# Reading a minibinder's interface with a PC4-domain protein

The target, a bacterial transcriptional coactivator p15 (PC4) C-terminal domain-containing protein: MAAKITYTIQDVLGDLSVAANGWKKELTYTSWNNRDEKFDLRSWNPDHSAMTKGITLTKEEILKLKDILNDIDFDKY

Our starting binder, an 88-residue helical miniprotein: DVSLREVQDVQDRLAAVEKKAIALHDTHPDNKPLNANMVVVAYLMNKADEIADELRKGGSGFEKDMDELRADLESSKAELAKLIKENQ

A model of the two together, with the target as the first chain:
């Protein structure tokens, strides 16, 4: 095995959706390869042993996302 | 120097591996080697996206990262091919 990837999910902060096969689209606080934790949006299987591609966000980025979301008028969509 | 076209090729290949891995996972959800391989593939996809983003910003110096990414892609693709064959 050429690649060695480790991760530690420190917190499961919430799930956005659950698919029919039990996978959840989750917001987590996750460390990759023993590096500092980041906020992470992706789908995980029920025991967090498999995942999809995701997006990581720093604390600064998630706070900016919070402000953006608070300003959206969702009735327009 | 690494080009956006080279990164896009790797991104496309990773997406194809992920698609096949998801299909096998749907019918074999408790296969531990498959699940581990899916984590590797997803991580590599994120790394490729990060490189593409940095190149769009004018960044450079990703030759070693791309060499590693290609090697890991080929390893993950080979592992998936083995797992598909074992579960036919």
């Amino acid at each position: 095995m050429a690649a060695k990837i480790t991760y530690t999910i420190q917190d499961v902060l919430g799930d956005l959706s659950v698919a029919a096969n039990g996978w959840k689209k989750e917001l987590t606080y996750t460390s990759w390869n023993n590096r500092d934790e980041k906020f992470d949006l992706r789908s995980w299987n029920p025991d967090h042993s498999a995942m999809t591609k995701g997006i990581t966000l720093t604390k600064e980025e998630i706070l900016k996302l919070k402000d953006i979301l608070n300003d959206i008028d969702f009735d327009k969509y | 120097d690494v080009s956006l076209r080279e990164v896009q090729d790797v991104q496309d290949r990773l997406a194809a591996v992920e698609k096949k891995a998801i299909a096998l996972h749907d019918t074999h959800p408790d296969n531990k080697p498959l699940n581990a391989n899916m984590v590797v593939v997803a991580y590599l996809m994120n790394k490729a996206d990060e490189i593409a983003d940095e190149l769009r910003k004018g960044g450079s110096g990703f030759e070693k990262d791309m060499d590693e990414l290609r090697a890991d892609l080929e390893s993950s693709k080979a592992e998936l091919a083995k797992l598909i064959k074992e579960n036919q």

Binder helix 2 lies across target I5, Y7 and M51 and reaches the charged R42 and K53, while helix 1 meets target W23. Every structure and binding effect here is computed, not measured. Each step mutates the best design so far and is compared with it.

## 1. A42→S/N46→D

A42→S/N46→D is expected to weaken binding greatly. A42 packs against target M51 and T52, and N46 hydrogen-bonds to target R42 and the G54 backbone. The variant has no reliable placement. Polar serine may suit that packing site poorly, but the mutations aren't separated.

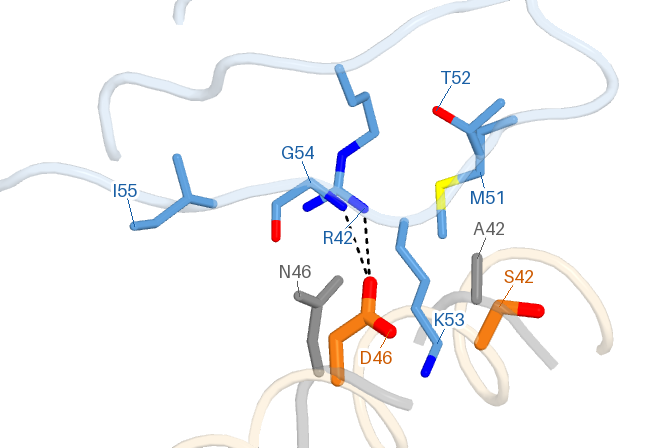
A42→S/N46→D near target R42, M51, T52 and G54, with old side chains gray, new ones orange and target residues blue. In every panel, a dashed line is a polar contact in that particular model; a bond that most other predictions lack is treated as absent in the text.

## 2. D26→L

We check D26→L in silico, and it looks like a wash. This helix 1 aspartate only grazes target N21, and leucine finds no lasting contact. We keep D26.

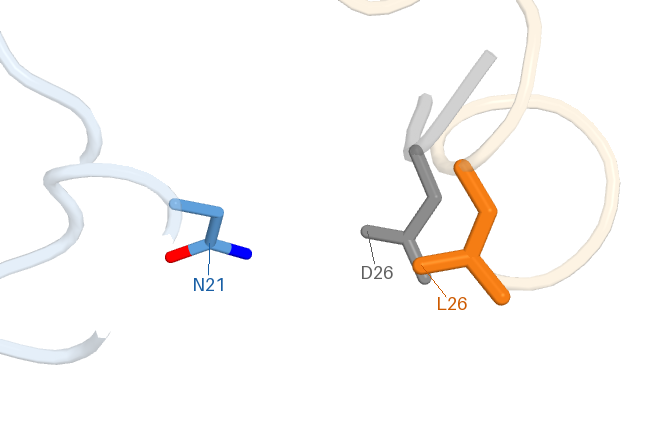
D26→L beside target N21.

## 3. H25→N/M38→E

Should H25→N/M38→E be adopted, the target is predicted to be held far more weakly. Both original residues pack against target W23, and the variant's position becomes uncertain. Smaller or charged replacements probably cover an indole poorly.

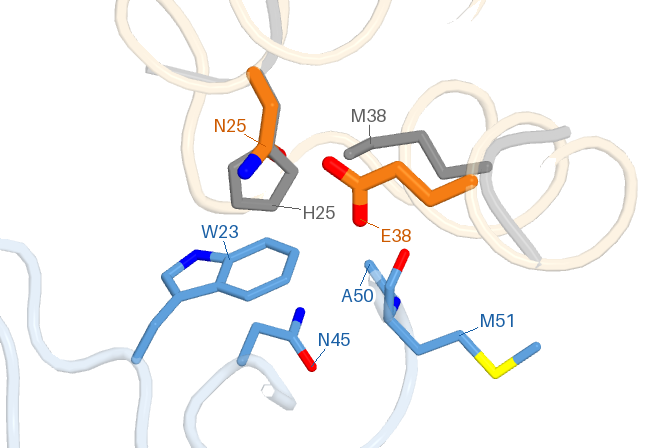
H25→N/M38→E overlaid on the earlier pose, near target W23 and N45.

## 4. V39→A/G59→A

If V39→A/G59→A is introduced, the predicted verdict is improvement, and we carry both forward. A39 keeps target I5 and M51 but loses Y7. Elsewhere, H25 gains a hydrogen bond to target N45, while Y43 loses target W32 and N33. Loop position 59 has no steady target contact, though alanine could stiffen the binder. Neither mutation can claim the credit yet.

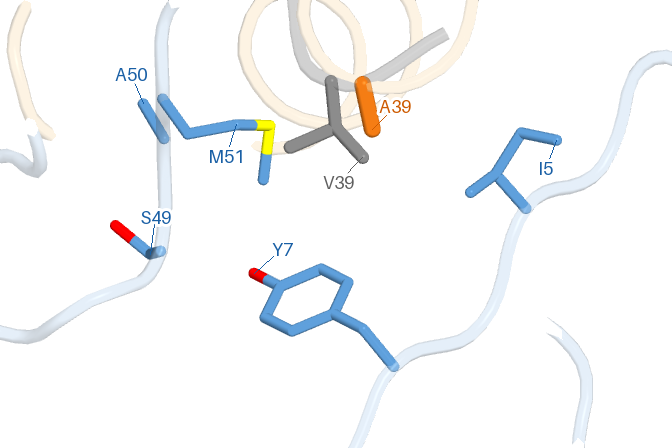
V39→A near target I5, Y7 and M51.

## 5. M45→Q/N46→D

M45→Q/N46→D is expected to improve binding, so both stay. Q45 packs against target K53, as methionine did. D46 keeps the hydrogen bond to the target's G54 backbone and adds a salt bridge to its R42. Polar side chains plausibly suit this basic patch. N46→D also appeared in step 1, which casts suspicion on A42→S there.

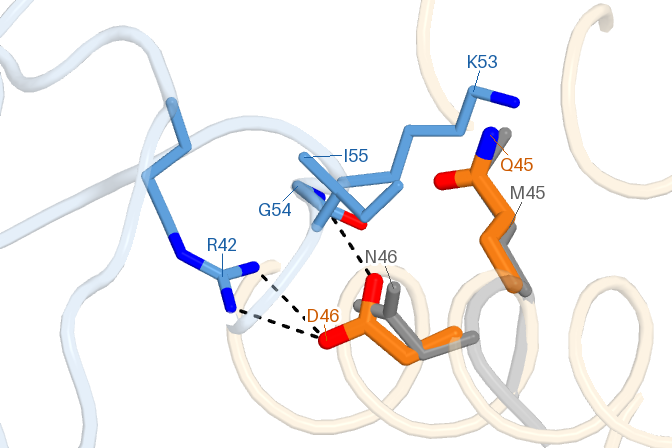
M45→Q/N46→D near target R42, K53 and G54.

## 6. H25→N/A42→T

Checked in silico, H25→N/A42→T looks like a major downgrade, with no dependable binding geometry. H25 had engaged target W23 and N45, and A42 target M51. Branched, polar threonine may fit badly where a methyl group sufficed.

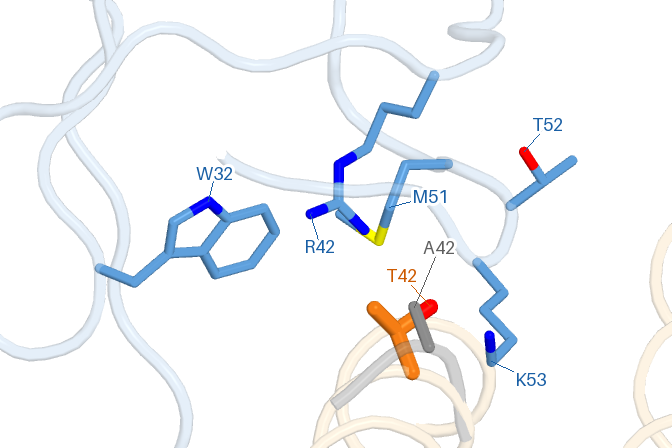
A42→T near target M51 and T52.

## 7. H25→W/Y43→S

With H25→W/Y43→S, the modelled hold on the target is weaker. W25 spreads across target N21, W23, N45 and P46, but gives up histidine's hydrogen bond to N45. S43 still touches target I5. Broader contact doesn't guarantee a better design, though either mutation could be responsible.

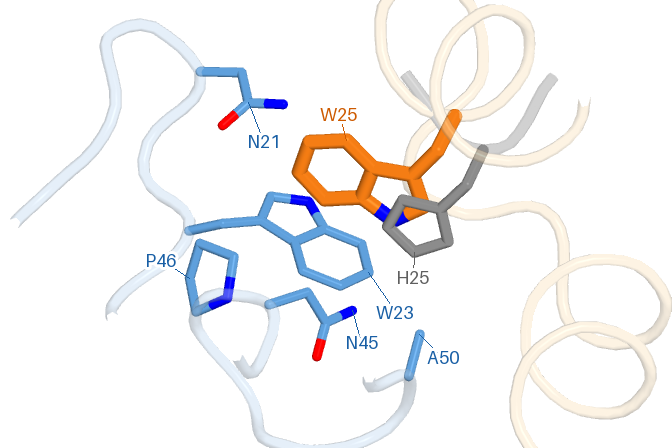
H25→W near target N21, W23, N45 and P46.

## 8. Y43→A/D46→G

For Y43→A/D46→G, the computed verdict is essentially no change, so we adopt neither. A43 still reaches target I5, while G46 loses both the salt bridge to target R42 and the bond to G54. The contacts don't explain this tolerance, but they warn us against calling that bridge essential.

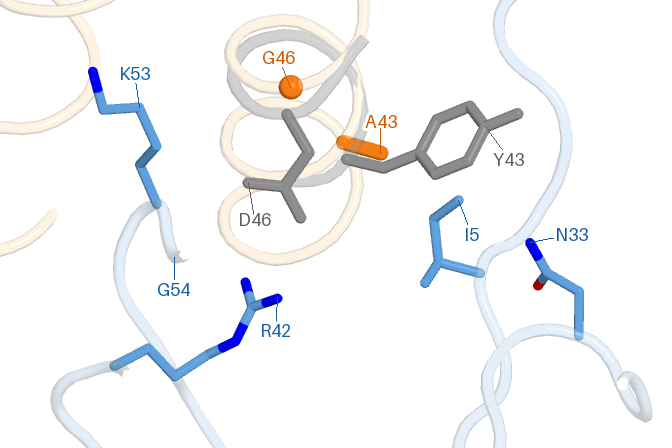
Y43→A/D46→G near target I5, R42 and G54.

## 9. A39→G/D49→W

A39→G/D49→W is expected to weaken binding sharply, and no trustworthy pose emerges. Glycine removes the methyl against target I5 and M51 and tends to destabilize helices. Tryptophan removes the charge paired with target K53. Either could be costly.

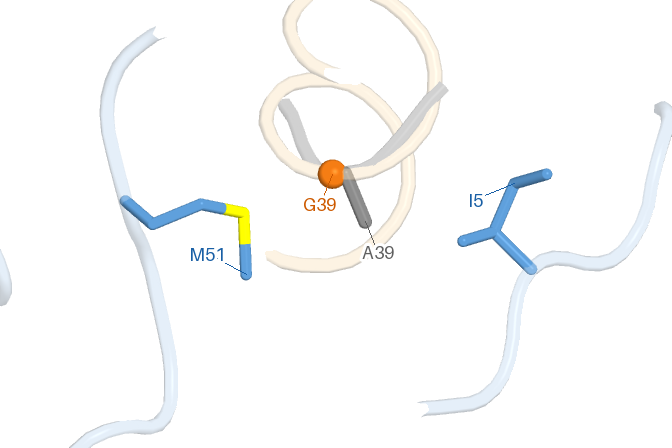
A39→G overlaid on the earlier pose, near target I5 and M51.

## 10. A39→M

In silico, A39→M looks like a large downgrade. Methionine keeps target M51 and reaches Y7, W44, S49 and A50, but leaves I5. Meanwhile, binder E18 and H25 lose their hydrogen bonds to the target. The long side chain may be displacing helix 1's contacts by shifting the whole binder.

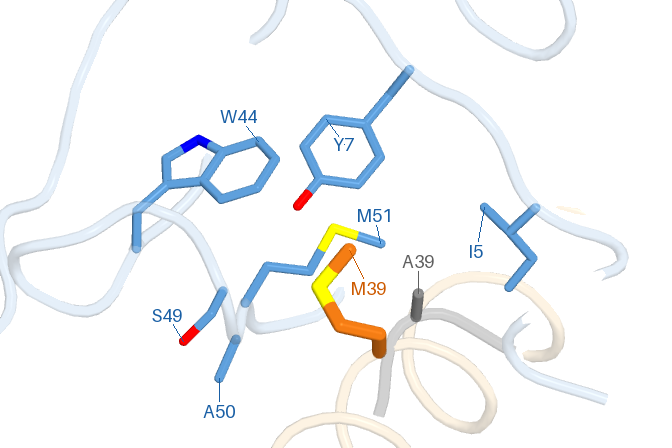
A39→M near target I5, Y7, W44 and M51.

## 11. I22→S/D26→R

Should we adopt I22→S/D26→R, the predicted grip loosens. I22 brushes target N21, W23 and T52, and D26 by now hydrogen-bonds to N21. Neither replacement holds a contact, and binder E18 and H25 lose their hydrogen bonds too. This edge may help seat helix 1.

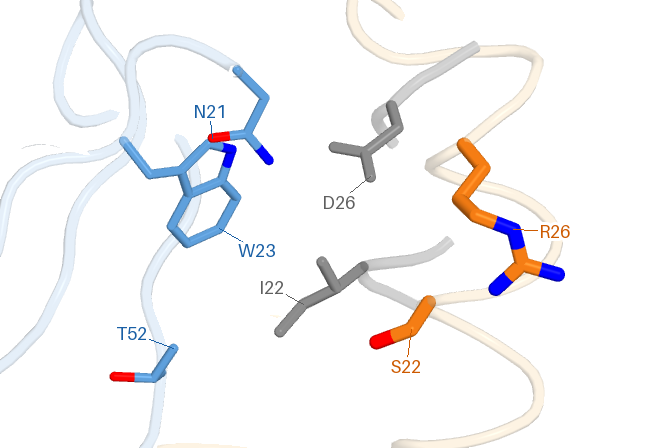
I22→S/D26→R near target N21, W23 and T52.

## 12. H25→R/V40→Q

If H25→R/V40→Q is introduced, the modelled verdict is severe impairment, with no convincing complex. Arginine replaces the compact ring against target W23 and N45, and glutamine brings an amide to hydrophobic target I5. Both are plausible mismatches.

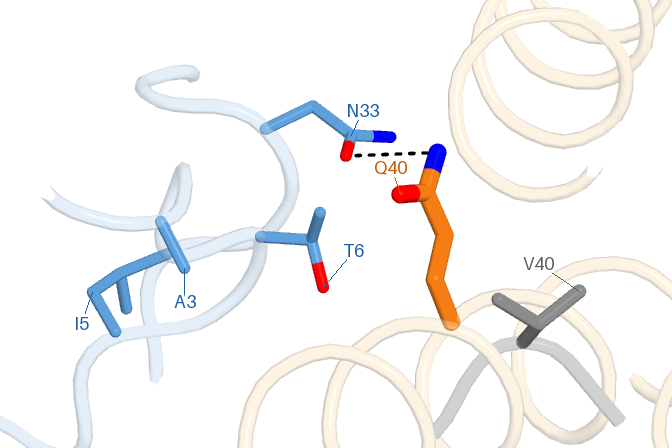
V40→Q near target A3, I5 and N33.

## 13. H25→N

H25→N alone is expected to weaken binding. Asparagine packs against and hydrogen-bonds to target W23, but loses N45. Histidine's advantage may be that it both packs and hydrogen-bonds at N45 while covering W23. The loss is milder than in step 6, implicating A42→T there.

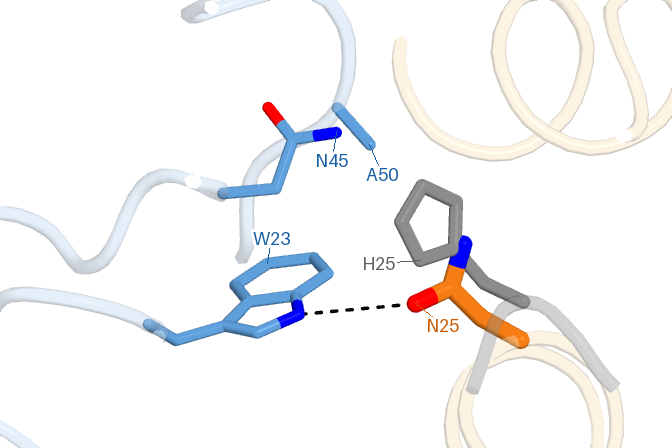
H25→N near target W23 and N45.

## 14. A39→T/D46→S

Checked in silico, A39→T/D46→S looks like a steep downgrade, and the binder's placement is unclear. Threonine brings a hydroxyl toward target I5 and M51, and serine removes the charge facing target R42. Since step 8 tolerates losing that charge, threonine is the likelier cause, though it isn't tested alone.

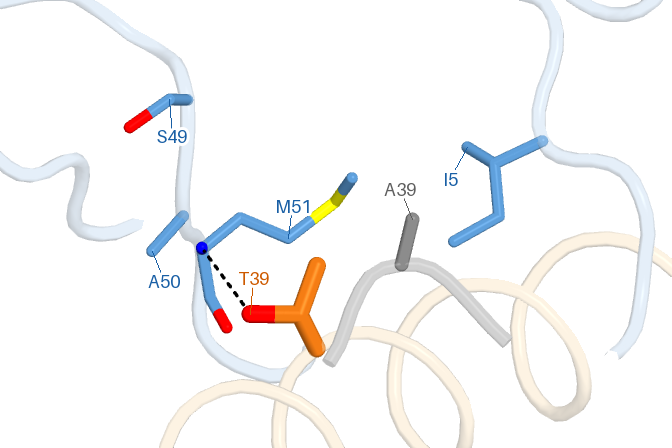
A39→T near target I5 and M51.

## 15. A39→V

With A39→V, the target is predicted to be held more tightly, and we keep it. Valine regains target Y7 while retaining I5 and M51. Binder N35 and A42 also recover their packing against target A50 and T52, respectively. Valine seems to fill the space without methionine's disruption. Step 4's gain may therefore have come from G59→A, although the background has since changed.

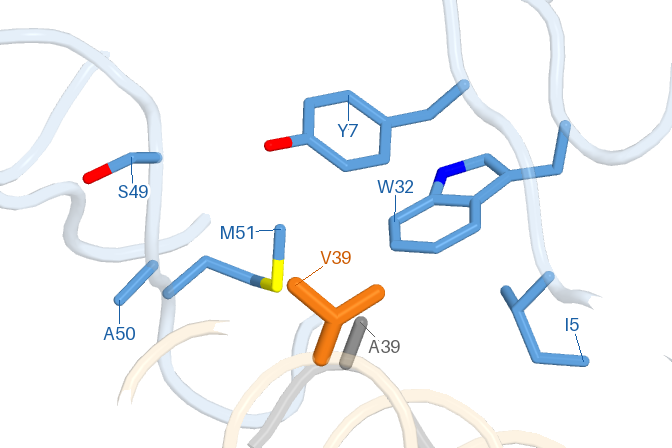
A39→V near target I5, Y7 and M51.

## 16. D49→Q/D72→V

For D49→Q/D72→V, the computed verdict is heavy impairment. Neutral Q49 loses the salt bridge to target K53. On helix 3, V72 merely skims target M1, much as aspartate did. The lost bridge is the obvious suspect, but position 72 could contribute.

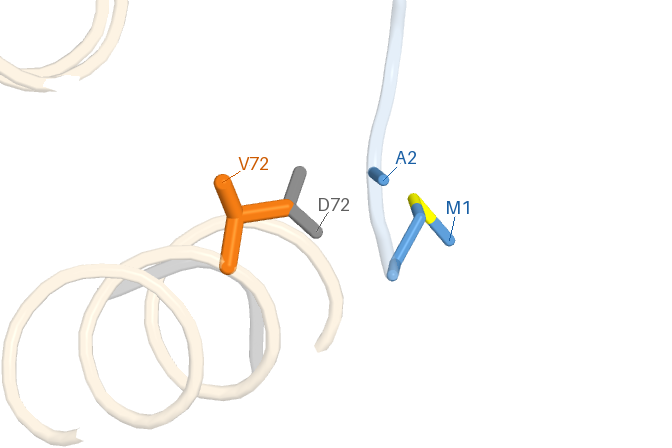
D72→V near target M1 and A2.

## 17. D72→W

D72→W is expected to weaken binding substantially. Where aspartate hardly reaches the target's N-terminus, tryptophan packs against its A2, A3 and I5. Yet binder E18 loses target T52 and K53, and H25 trades its hydrogen bond from target N45 to W23. Bulk here may tilt the binder.

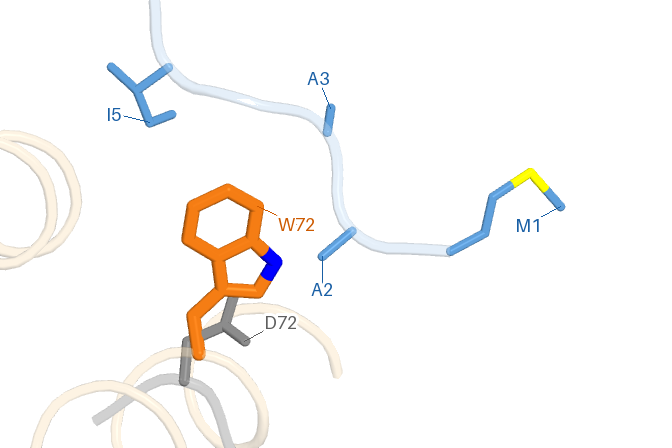
D72→W near target A2, A3 and I5.

## 18. D26→L

Checked again in silico, D26→L looks like a major downgrade, leaving no credible pose. In step 2, D26 hardly met target N21. Here it supplies a hydrogen bond that leucine cannot make, which may explain why the same mutation fares so differently.

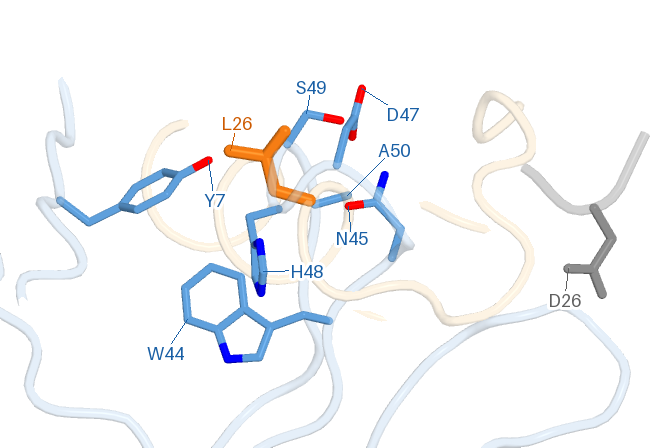
D26→L overlaid on the earlier pose, with target Y7, W44 and N45 drawn.

## 19. H25→V/D46→Q

Should H25→V/D46→Q be adopted, the predicted hold is far weaker. V25 keeps target W23 but loses N45. Q46 hydrogen-bonds to target R42, giving up the salt bridge and the G54 bond. Both sites lose polar contacts, so we can't divide the blame.

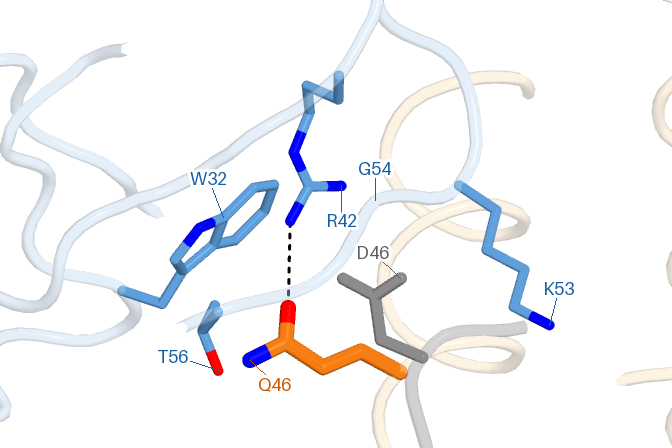
D46→Q near target R42 and G54.

## What this target wants

The best design overall comes from step 15: DVSLREVQDVQDRLAAVEKKAIALHDTHPDNKPLNANMVVVAYLQDKADEIADELRKGASGFEKDMDELRADLESSKAELAKLIKENQ

It differs from the start by M45→Q/N46→D/G59→A and is predicted to bind far better, with a confidently modelled interface.

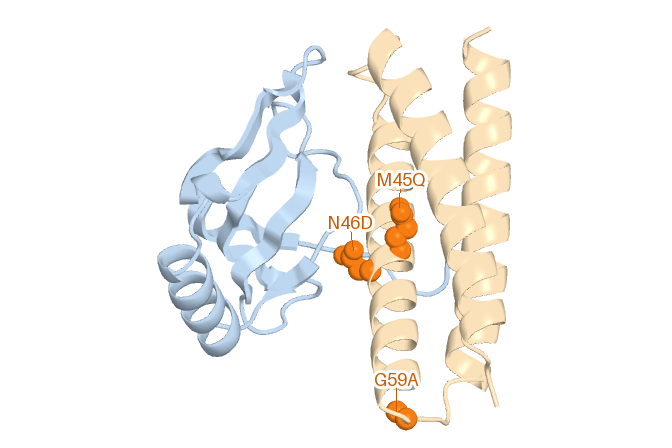
The final complex, with the target pale blue, the binder pale orange and side chains that differ from the start as orange spheres.

At the center, the predictions favor compact, nonpolar binder residues: V39 against target I5, Y7 and M51, and A42 against target M51 and T52. Binder M38 covers target W23, and N35 hydrogen-bonds to target S49. Y43 meets target I5 and W32, but appears more forgiving.

Around that center, they favor specific polar partners. Binder H25 spans target W23 and N45, D26 bonds to target N21, and E18 to the target's K53 backbone. Binder Q45, D46 and D49 complement target R42 and K53, although D46 appears dispensable in one pairing.

They disfavor methionine at binder position 39, tryptophan at 72, leucine at 26 once its hydrogen bond has formed, and replacing H25. Paired mutations also argue, less firmly, against hydroxyls at 39 or 42 and against removing the charge at 49. Extra bulk that gains contacts while costing established hydrogen bonds is, in these models, a poor trade.